Engineer: The target is a RelE/StbE family addiction module toxin from Bacteroides: MKIQYDIEAKRQIGEIFKYGKMKFGVQTALKYKEKLREKISTLKQNPLIGNIEWLLTDEEHEYRFLLVKPYKIIYSIKGDIIRIHLFWHIHRNPDILKDYPIGVCEEVSPYGKM

The starting binder is an antibody Fv, numbered sequentially along each chain: VH: QVQLQESGPGLVKPSETLSLTCTVSGFSMSDVFLHWVRQAPGKGLEWLGVILTRGKKFYNTPFTSRLTISVDTSKNQFSLKLSSVTAADTAVYYCARADDTAIDHWGQGTLVTVSS VL: EIVLTQSPDFQSVTPKEKVTITCRASQSVDRDLHWYQQKPDQSPKLLIKHATTLDSGIPSRFSGSGSGTDFTLTINSLEAEDAATYYCQQIFVPPLTFGQGTKLEIK

Structure prediction before any mutation:
């Protein structure tokens, strides 16, 4: 199983680290980032361990999540690829999640930069 | 005005299929989540299942093999079929909608009795 | 499956009293919890969304609090029309389970 991060997920990791560093200091931010990485790596051996994210799942796409508080790590599986789509803060309004444009970043933006 | 109304037979024999229809008005079914919930006499609410705006369905675990929820947009109806019923399936059945994750409108409910 | 356990199952209450109903989840549901009111012989009615947000038209004497596993519905000054059964529901993961209910009756 291979892990790939969507562009939005990469951007969000950067924002989580920047916020964590500014608020709690660099060592705490690094520990949290490592905690995220370790949790995600567990998917290689057990890709179905995450709960179904029912607000995003449709007939063609099953989305799941891992919880590393305060974030849901939204992912999906296609073939031998595990796609990390986004990091969702659990205090955000879940009604926004149901309409979130998952997968738009998989179609390469013609402007490419974030 | 948002309305939901359950209809169907009030009496079903054991081992047969319970079949209910919810007729809706005042909203588009494609814009909301559609739920079925039941309540056995004197008991609490039991969630049965939901169909999402994108068509994905989720059923409560004990019902995954017996329950089908479907939508007929041309008739403004969605339906429930529960196969192989027993007396334990006697309940008031509610159809309901959720504009977001919370069920904000309920039908009045219809009692279905499973009896020989 | 996430089990929601409400307390108490039943309570006899006096008008104007403050009433507290609890809902405990078997695992964290964050804030993904709703409260419903069901009066005798009526359909349920939405009271509180996302643990704390009153639905439109709900009297301000109702309030909700909590996150994670422990949630509370409070009625600050009970009215006679509040005699009903109250249910919590989690929407964190399917199945979207209800608590067993808390029945309030007026003394």
């Amino acid at each position: 199983m291979k892990i790939q991060y969507d562009i939005e997920a990469k951007r969000q990791i950067g924002e989580i680290f920047k916020y964590g560093k500014m608020k709690f200091g660099v060592q705490t931010a690094l520990k949290y980032k490592e905690k995220l990485r370790e949790k995600i790596s567990t998917l290689k051996q057990n890709p179905l361990i995450g709960n179904i994210e029912w607000l995003l799942t449709d007939e063609e796409h099953e989305y799941r999540f891992l919880l590393v508080k305060p974030y849901k790590i939204i992912y999906s599986i296609k073939g031998d690829i595990i796609r990390i789509h986004l990091f969702w803060h659990i205090h955000r309004n879940p009604d926004i999640l149901k309409d979130y444009p998952i997968g738009v970043c998989e179609e390469v933006s013609p402007y490419g930069k974030m | 005005q948002v309305q939901l109304q359950e209809s169907g037979p009030g009496l079903v024999k054991p081992s047969e299929t319970l079949s209910l229809t919810c007729t809706v008005s005042g909203f588009s079914m494609s814009d909301v989540f559609l739920h079925w919930v039941r309540q056995a006499p004197g008991k609490g609410l039991e969630w049965l299942g939901v169909i999402l705006t994108r068509g994905k369905k989720f059923y409560n675990t004990p019902f995954t093999s017996r329950l089908t929820i479907s939508v007929d947009t041309s008739k403004n109806q969605f339906s429930l079929k529960l196969s192989s019923v027993t007396a334990a399936d006697t309940a008031v059945y509610y159809c309901a909608r959720a504009d977001d994750t919370a069920i904000d409108h309920w039908g009045q409910g219809t009692l279905v009795t499973v009896s020989s | 499956e996430i089990v929601l356990t409400q307390s108490p199952d039943f309570q006899s209450v006096t008008p104007k009293e403050k009433v507290t109903i609890t809902c405990r989840a078997s695992q964290s549901v964050d804030r993904d919890l709703h409260w419903y009111q069901q009066k005798p012989d009526q359909s349920p009615k939405l009271l509180i969304k996302h643990a704390t947000t009153l639905d439109s038209g709900i009297p301000s004497r109702f309030s909700g609090s909590g996150s994670g596993t422990d949630f509370t519905l409070t009625i600050n000054s009970l009215e006679a029309e509040d005699a009903a059964t109250y249910y919590c529901q989690q929407i964190f993961v399917p199945p979207l389970t209800f608590g067993q209910g808390t029945k309030l009756e007026i003394k």

Where does it sit?

Analyst: Mostly on target loops, around Trp54 and Ile90, and on a helix bearing Pro94, Asp95 and Lys98. Residues I name without a chain are the target's. All structures and binding effects here are computed predictions, not laboratory measurements.

Engineer: Is heavy-chain Phe58Lys enhancing, neutral or detrimental for affinity?

Analyst: Detrimental, by prediction. The CDR-H2 phenylalanine lies against Ile52 and Trp54, and the mutant cannot be placed reliably. A charge probably suits that hydrophobic patch poorly.

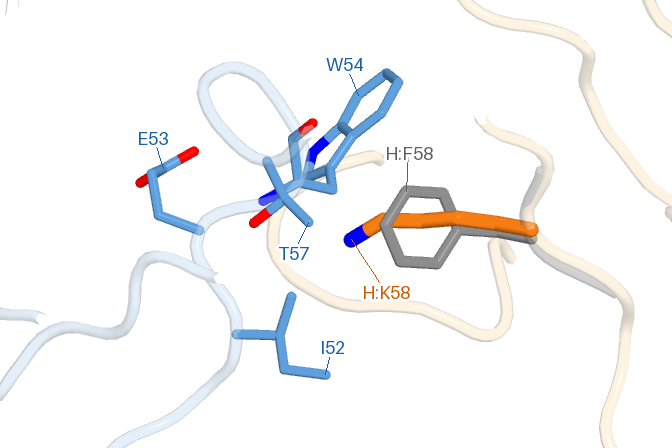
Heavy-chain Phe58Lys overlaid on the earlier pose, with the old side chain gray, the new one orange, and target residues, including Ile52 and Trp54, blue. Each close-up shows one of several predicted models, with close polar atoms joined by dashes; the discussion ignores those that don't recur across predictions.

Engineer: Does the binder attach better after light-chain Pro94Leu?

Analyst: No, it is predicted to attach less well. The proline rests on Trp54, while leucine leaves the pose uncertain. Proline's rigidity may hold CDR-L3 in shape.

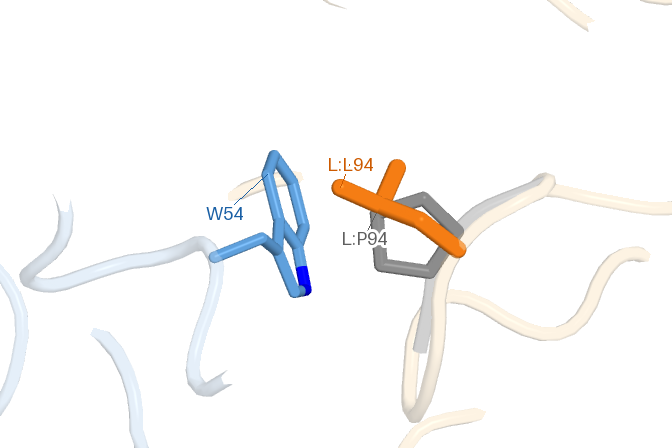
Light-chain Pro94Leu overlaid on the earlier pose, beside target Trp54.

Engineer: Where does heavy-chain Asp100Gly/light-chain Asp30Ile stand against the start?

Analyst: Ahead in predicted binding, so both mutations carry forward. Glycine removes a negative charge close to Asp95, and isoleucine adds Leu67 to the existing Ile90 contact. Heavy-chain Asp99 loses its backbone hydrogen bond to Lys98. Less repulsion and better packing could each contribute, but their effects cannot be separated.

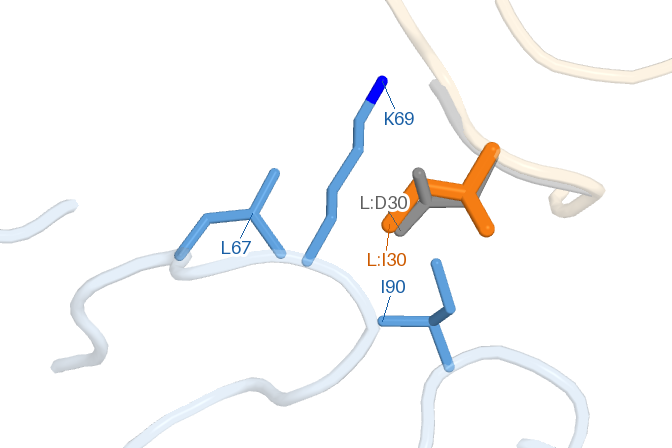
Light-chain Asp30Ile with target Leu67, Lys69 and Ile90.

Engineer: True or false: heavy-chain Phe58Leu strengthens binding.

Analyst: False; modelled binding is essentially unchanged, and phenylalanine stays. Leucine keeps Trp54 but loses Ile52, while heavy-chain Arg54 gains contacts with Leu56 and Asp58. Given the lysine result, hydrophobicity seems more important here than aromaticity.

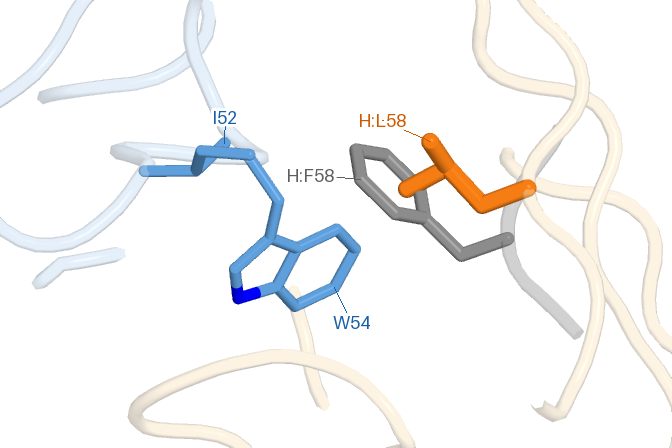
Heavy-chain Phe58Leu with target Ile52 and Trp54.

Engineer: Does light-chain Ile91Thr help, hurt or do neither?

Analyst: It helps in the prediction and is kept. Both residues hydrogen-bond to Trp54 through their backbone, so the benefit may be indirect. Light-chain Asp32 now meets Pro94 and heavy-chain Arg54 gains Leu56 and Asp58, although light-chain Ile30 loses Leu67.

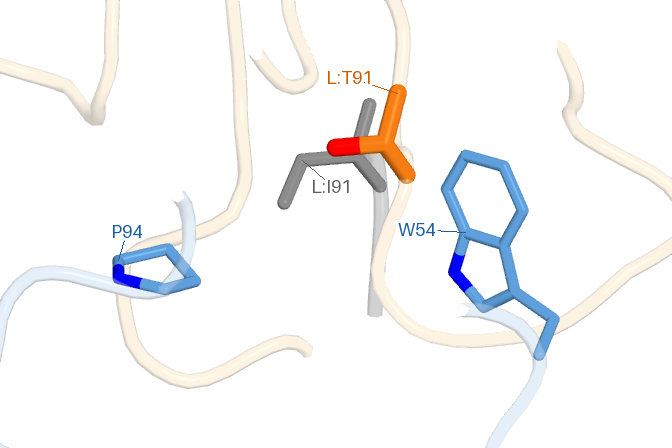
Light-chain Ile91Thr with target Trp54 and Pro94.

Engineer: How would you classify heavy-chain Gly100Gln?

Analyst: Strongly detrimental to predicted affinity. Glycine only grazes Asp95 and Lys98. Glutamine presses against Asp95, but light-chain His50 loses its hydrogen bond to that residue and light-chain Asp32 leaves Pro94. Even an uncharged side chain may crowd this spot.

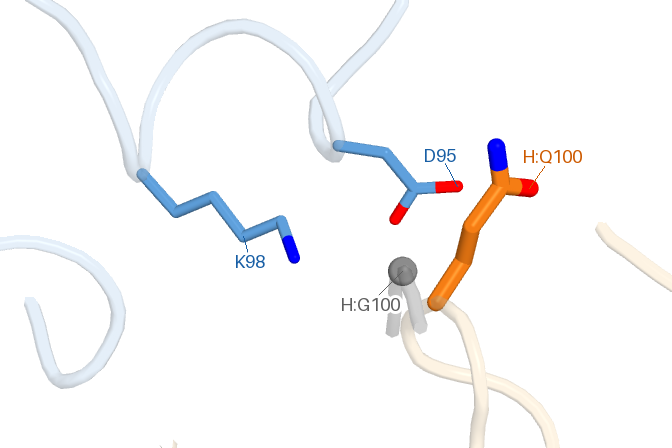
Heavy-chain Gly100Gln with target Asp95 and Lys98.

Engineer: Is attachment better with light-chain Leu96Tyr?

Analyst: No, it is expected to be far worse. Leucine sits against Trp54, and with tyrosine no dependable pose emerges. The larger ring probably lacks room.

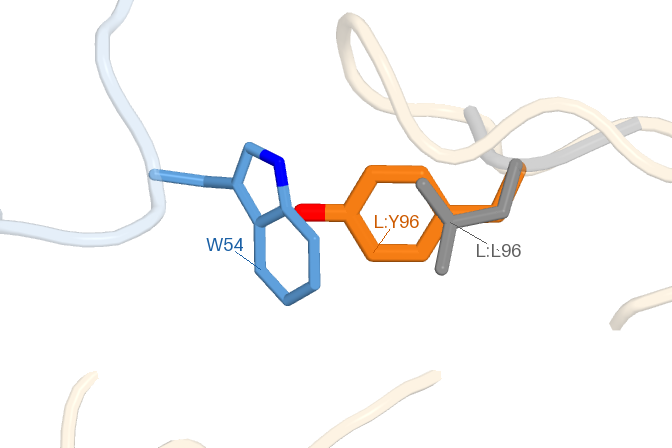
Light-chain Leu96Tyr with target Trp54.

Engineer: Where does heavy-chain Phe33Asn stand against the best design so far?

Analyst: Behind, as modelled. The CDR-H1 ring covers Trp54, Leu55 and Lys98, whereas asparagine only brushes the first two. Heavy-chain Arg54 also loses hydrogen bonds to the target's backbone. Gains elsewhere, including a salt bridge from heavy-chain Asp99 to Lys98, apparently cannot compensate.

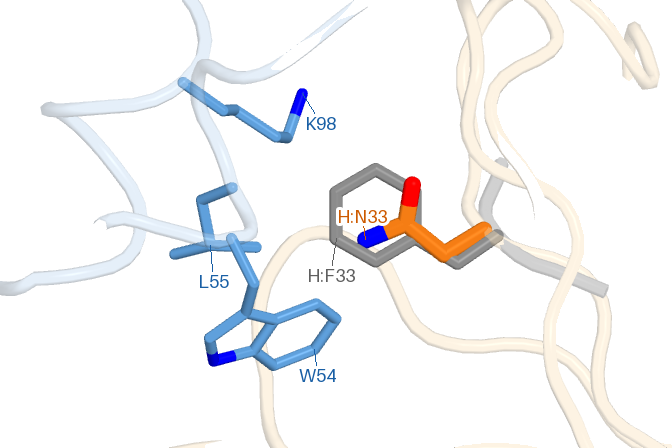
Heavy-chain Phe33Asn with target Trp54, Leu55 and Lys98.

Engineer: True or false: light-chain His50Asp improves binding.

Analyst: False; predicted binding weakens. Histidine touches Pro94 and hydrogen-bonds to Asp95, but aspartate makes no lasting contact, plausibly because Asp95 repels it. Heavy-chain Thr101 loses a hydrogen bond to Asp95 too.

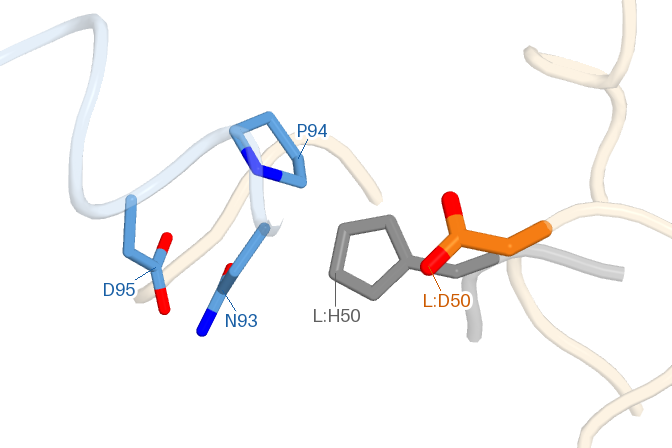
Light-chain His50Asp with target Asn93, Pro94 and Asp95.

Engineer: How do you rate heavy-chain Gly55Asn?

Analyst: It hurts computed binding. Either residue scarcely reaches Glu59, but neighbouring heavy-chain Arg54 loses its bonds to the backbone of Leu55, Leu56 and Lys98. Glycine may permit a loop shape that positions the arginine.

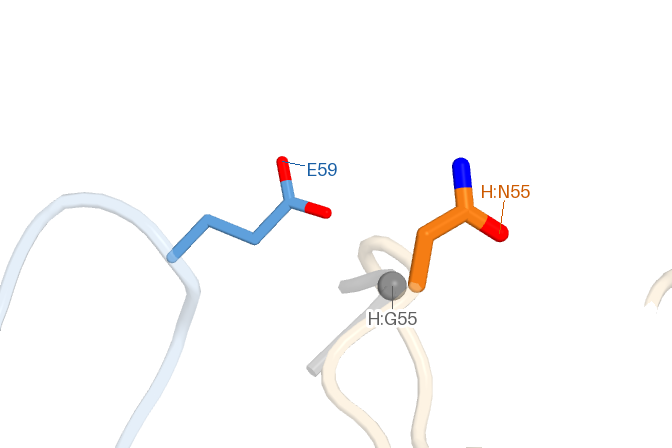
Heavy-chain Gly55Asn with target Glu59.

Engineer: What is the effect of light-chain Ile30Glu/Val93Gln?

Analyst: Strongly detrimental, by prediction. Isoleucine's packing against Ile90 and valine's against Asn51 and Phe65 give way to glancing contacts, and heavy-chain Phe58 loses Ile52 and Thr57. Polar side chains seem ill suited to these largely hydrophobic patches, though neither mutation can be blamed alone.

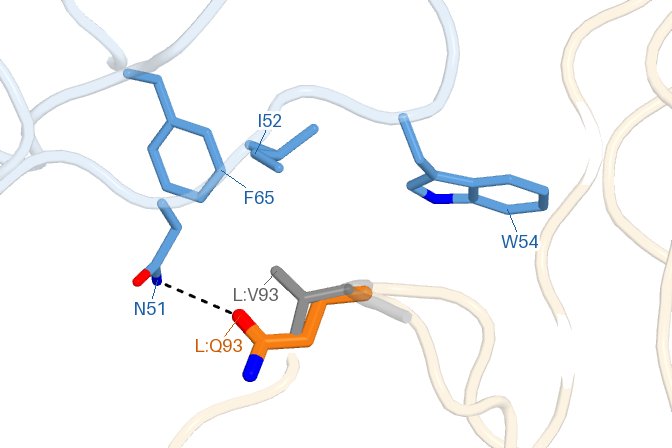
Light-chain Val93Gln with target Asn51, Trp54 and Phe65.

Engineer: Does heavy-chain Leu52Asn make the binder attach better?

Analyst: Yes, far better in the model, making this mutant the best design so far. Leucine simply leans on Trp54, whereas asparagine hydrogen-bonds to the backbone of Trp54 and Thr57. Its amide probably satisfies polar groups that a hydrocarbon cannot. Heavy-chain Val50 also gains Trp54, heavy-chain Arg54 trades Leu55 for Tyr100, and light-chain Ile30 regains Leu67.

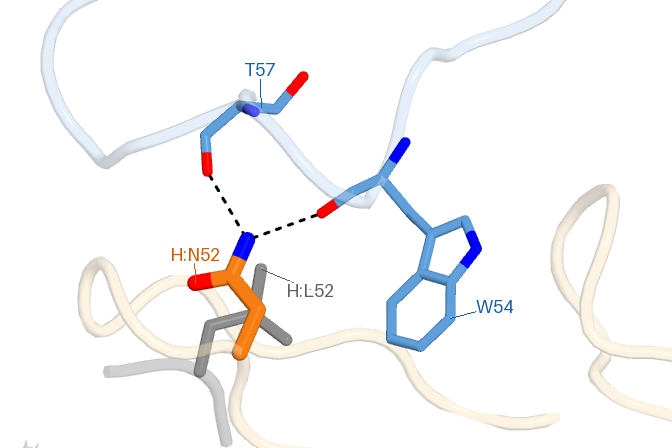
Heavy-chain Leu52Asn with target Trp54 and Thr57.

Engineer: Where does light-chain Arg31Gln stand against that design?

Analyst: Level in predicted binding, so arginine stays. Its hydrogen bonds to the backbone of His91 and Arg92 give way to a faint touch on His91. The contacts don't explain why that costs so little.

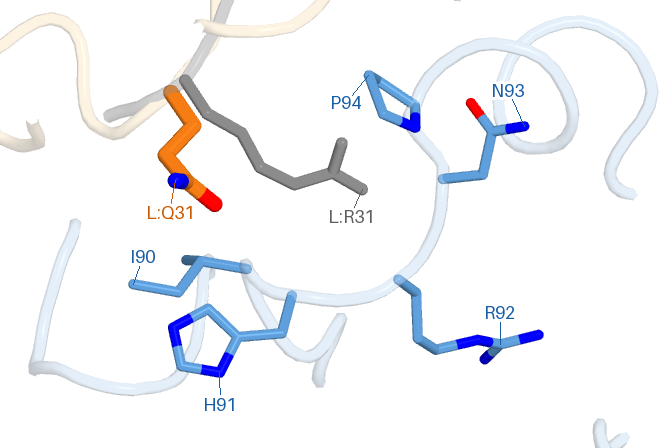
Light-chain Arg31Gln with target Ile90 through Pro94.

Engineer: True or false: heavy-chain Asn52Val strengthens binding.

Analyst: False; computed binding gets weaker. Like leucine, valine rests against Trp54 without bonding to the target's backbone. Since it is close to asparagine in size, the amide seems to be what counts.

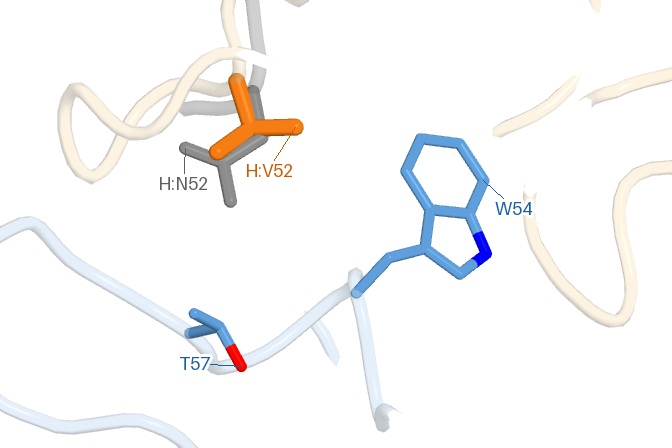
Heavy-chain Asn52Val with target Trp54 and Thr57.

Engineer: Does heavy-chain Arg54Tyr/light-chain Arg31Phe help, hurt or do neither?

Analyst: It hurts predicted binding badly. Tyrosine keeps the packing against Leu56 and Asp58 and the bond to Lys98's backbone, but loses those to Leu56 and Tyr100. Phenylalanine swaps hydrogen bonds for packing against His91 and Pro94. Glutamine's tolerance at that light-chain position points toward the heavy-chain mutation, but neither is isolated.

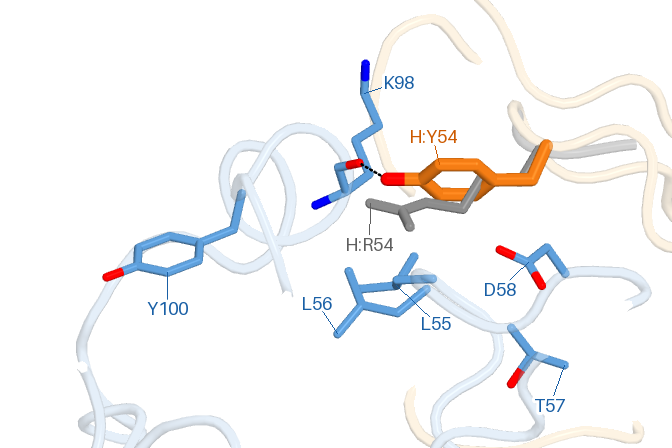
Heavy-chain Arg54Tyr with target Leu56, Asp58, Lys98 and Tyr100.

Engineer: How would you classify light-chain Leu96Lys?

Analyst: Strongly detrimental, as modelled. Leucine contacts Trp54, while the mutant has no trustworthy pose. Burying a charge beside that ring is probably costly; with the tyrosine result, this suggests a need for a compact, nonpolar side chain.

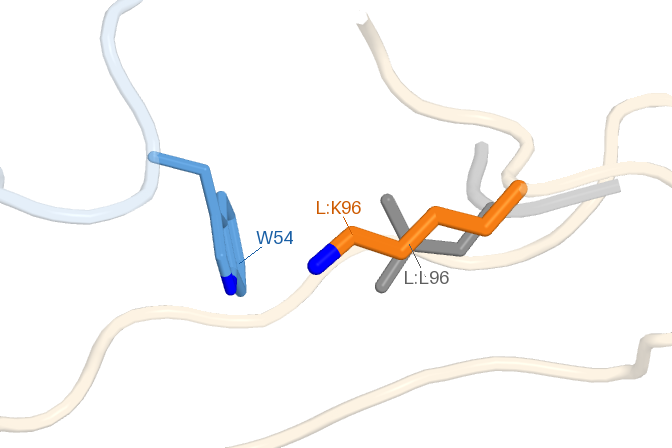
Light-chain Leu96Lys with target Trp54.

Engineer: Is attachment better after heavy-chain Val50Trp/light-chain Leu96Ala?

Analyst: No, it is predicted to be much worse. Tryptophan touches Trp54 as valine does, but alanine loses leucine's contact there. Despite new bonds to Lys98, heavy-chain Asn52 loses its bond to Trp54 and heavy-chain Arg54 leaves Leu56. Shifting bulk between the chains may distort the pocket, through either mutation or both.

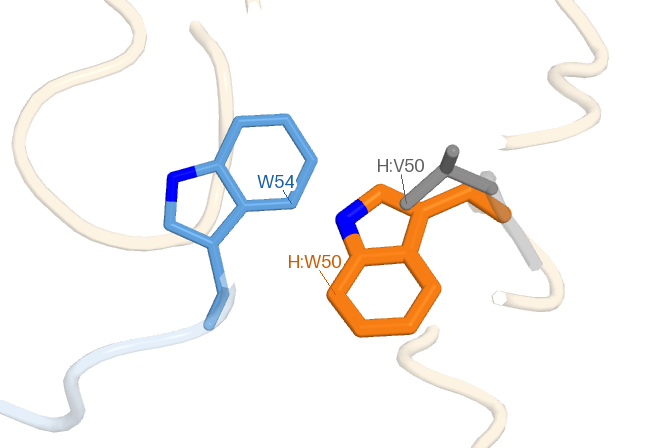
Heavy-chain Val50Trp with target Trp54.

Engineer: Which design is best overall?

Analyst: The one with heavy-chain Leu52Asn/Asp100Gly and light-chain Asp30Ile/Ile91Thr, which has a confidently modelled interface and is predicted to bind far better than the start: VH: QVQLQESGPGLVKPSETLSLTCTVSGFSMSDVFLHWVRQAPGKGLEWLGVINTRGKKFYNTPFTSRLTISVDTSKNQFSLKLSSVTAADTAVYYCARADGTAIDHWGQGTLVTVSS VL: EIVLTQSPDFQSVTPKEKVTITCRASQSVIRDLHWYQQKPDQSPKLLIKHATTLDSGIPSRFSGSGSGTDFTLTINSLEAEDAATYYCQQTFVPPLTFGQGTKLEIK

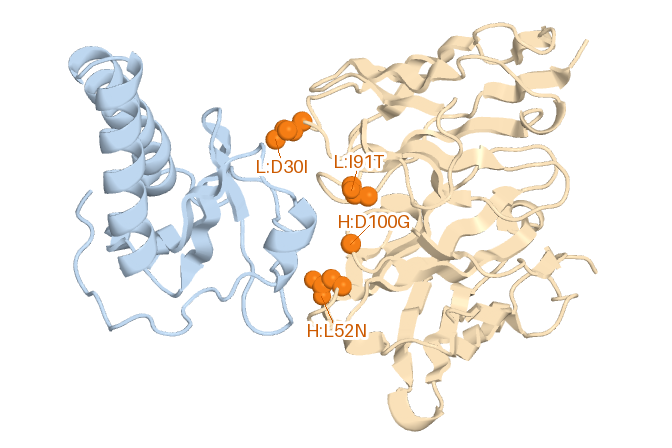
The final complex, with the target pale blue, the binder pale orange and side chains that differ from the start as orange spheres.

Engineer: What does this target want from a binder?

Analyst: The predictions favor a fitted hydrophobic pocket around Trp54, built from heavy-chain Phe33, phenylalanine or leucine at heavy-chain 58, light-chain Pro94 and light-chain Leu96. Beside it, they favor hydrogen bonds to the target's backbone from heavy-chain Asn52 and probably heavy-chain Arg54, with glycine next in the loop.

Near Pro94 and Asp95, they prefer heavy-chain Gly100, light-chain His50 and light-chain Thr91. Nonpolar residues at light-chain 30 and 93 look useful, though only paired mutations support that, and light-chain 31 accepts arginine or glutamine. They disfavor charge or extra bulk in the Trp54 pocket, and acidic or crowding side chains near Asp95.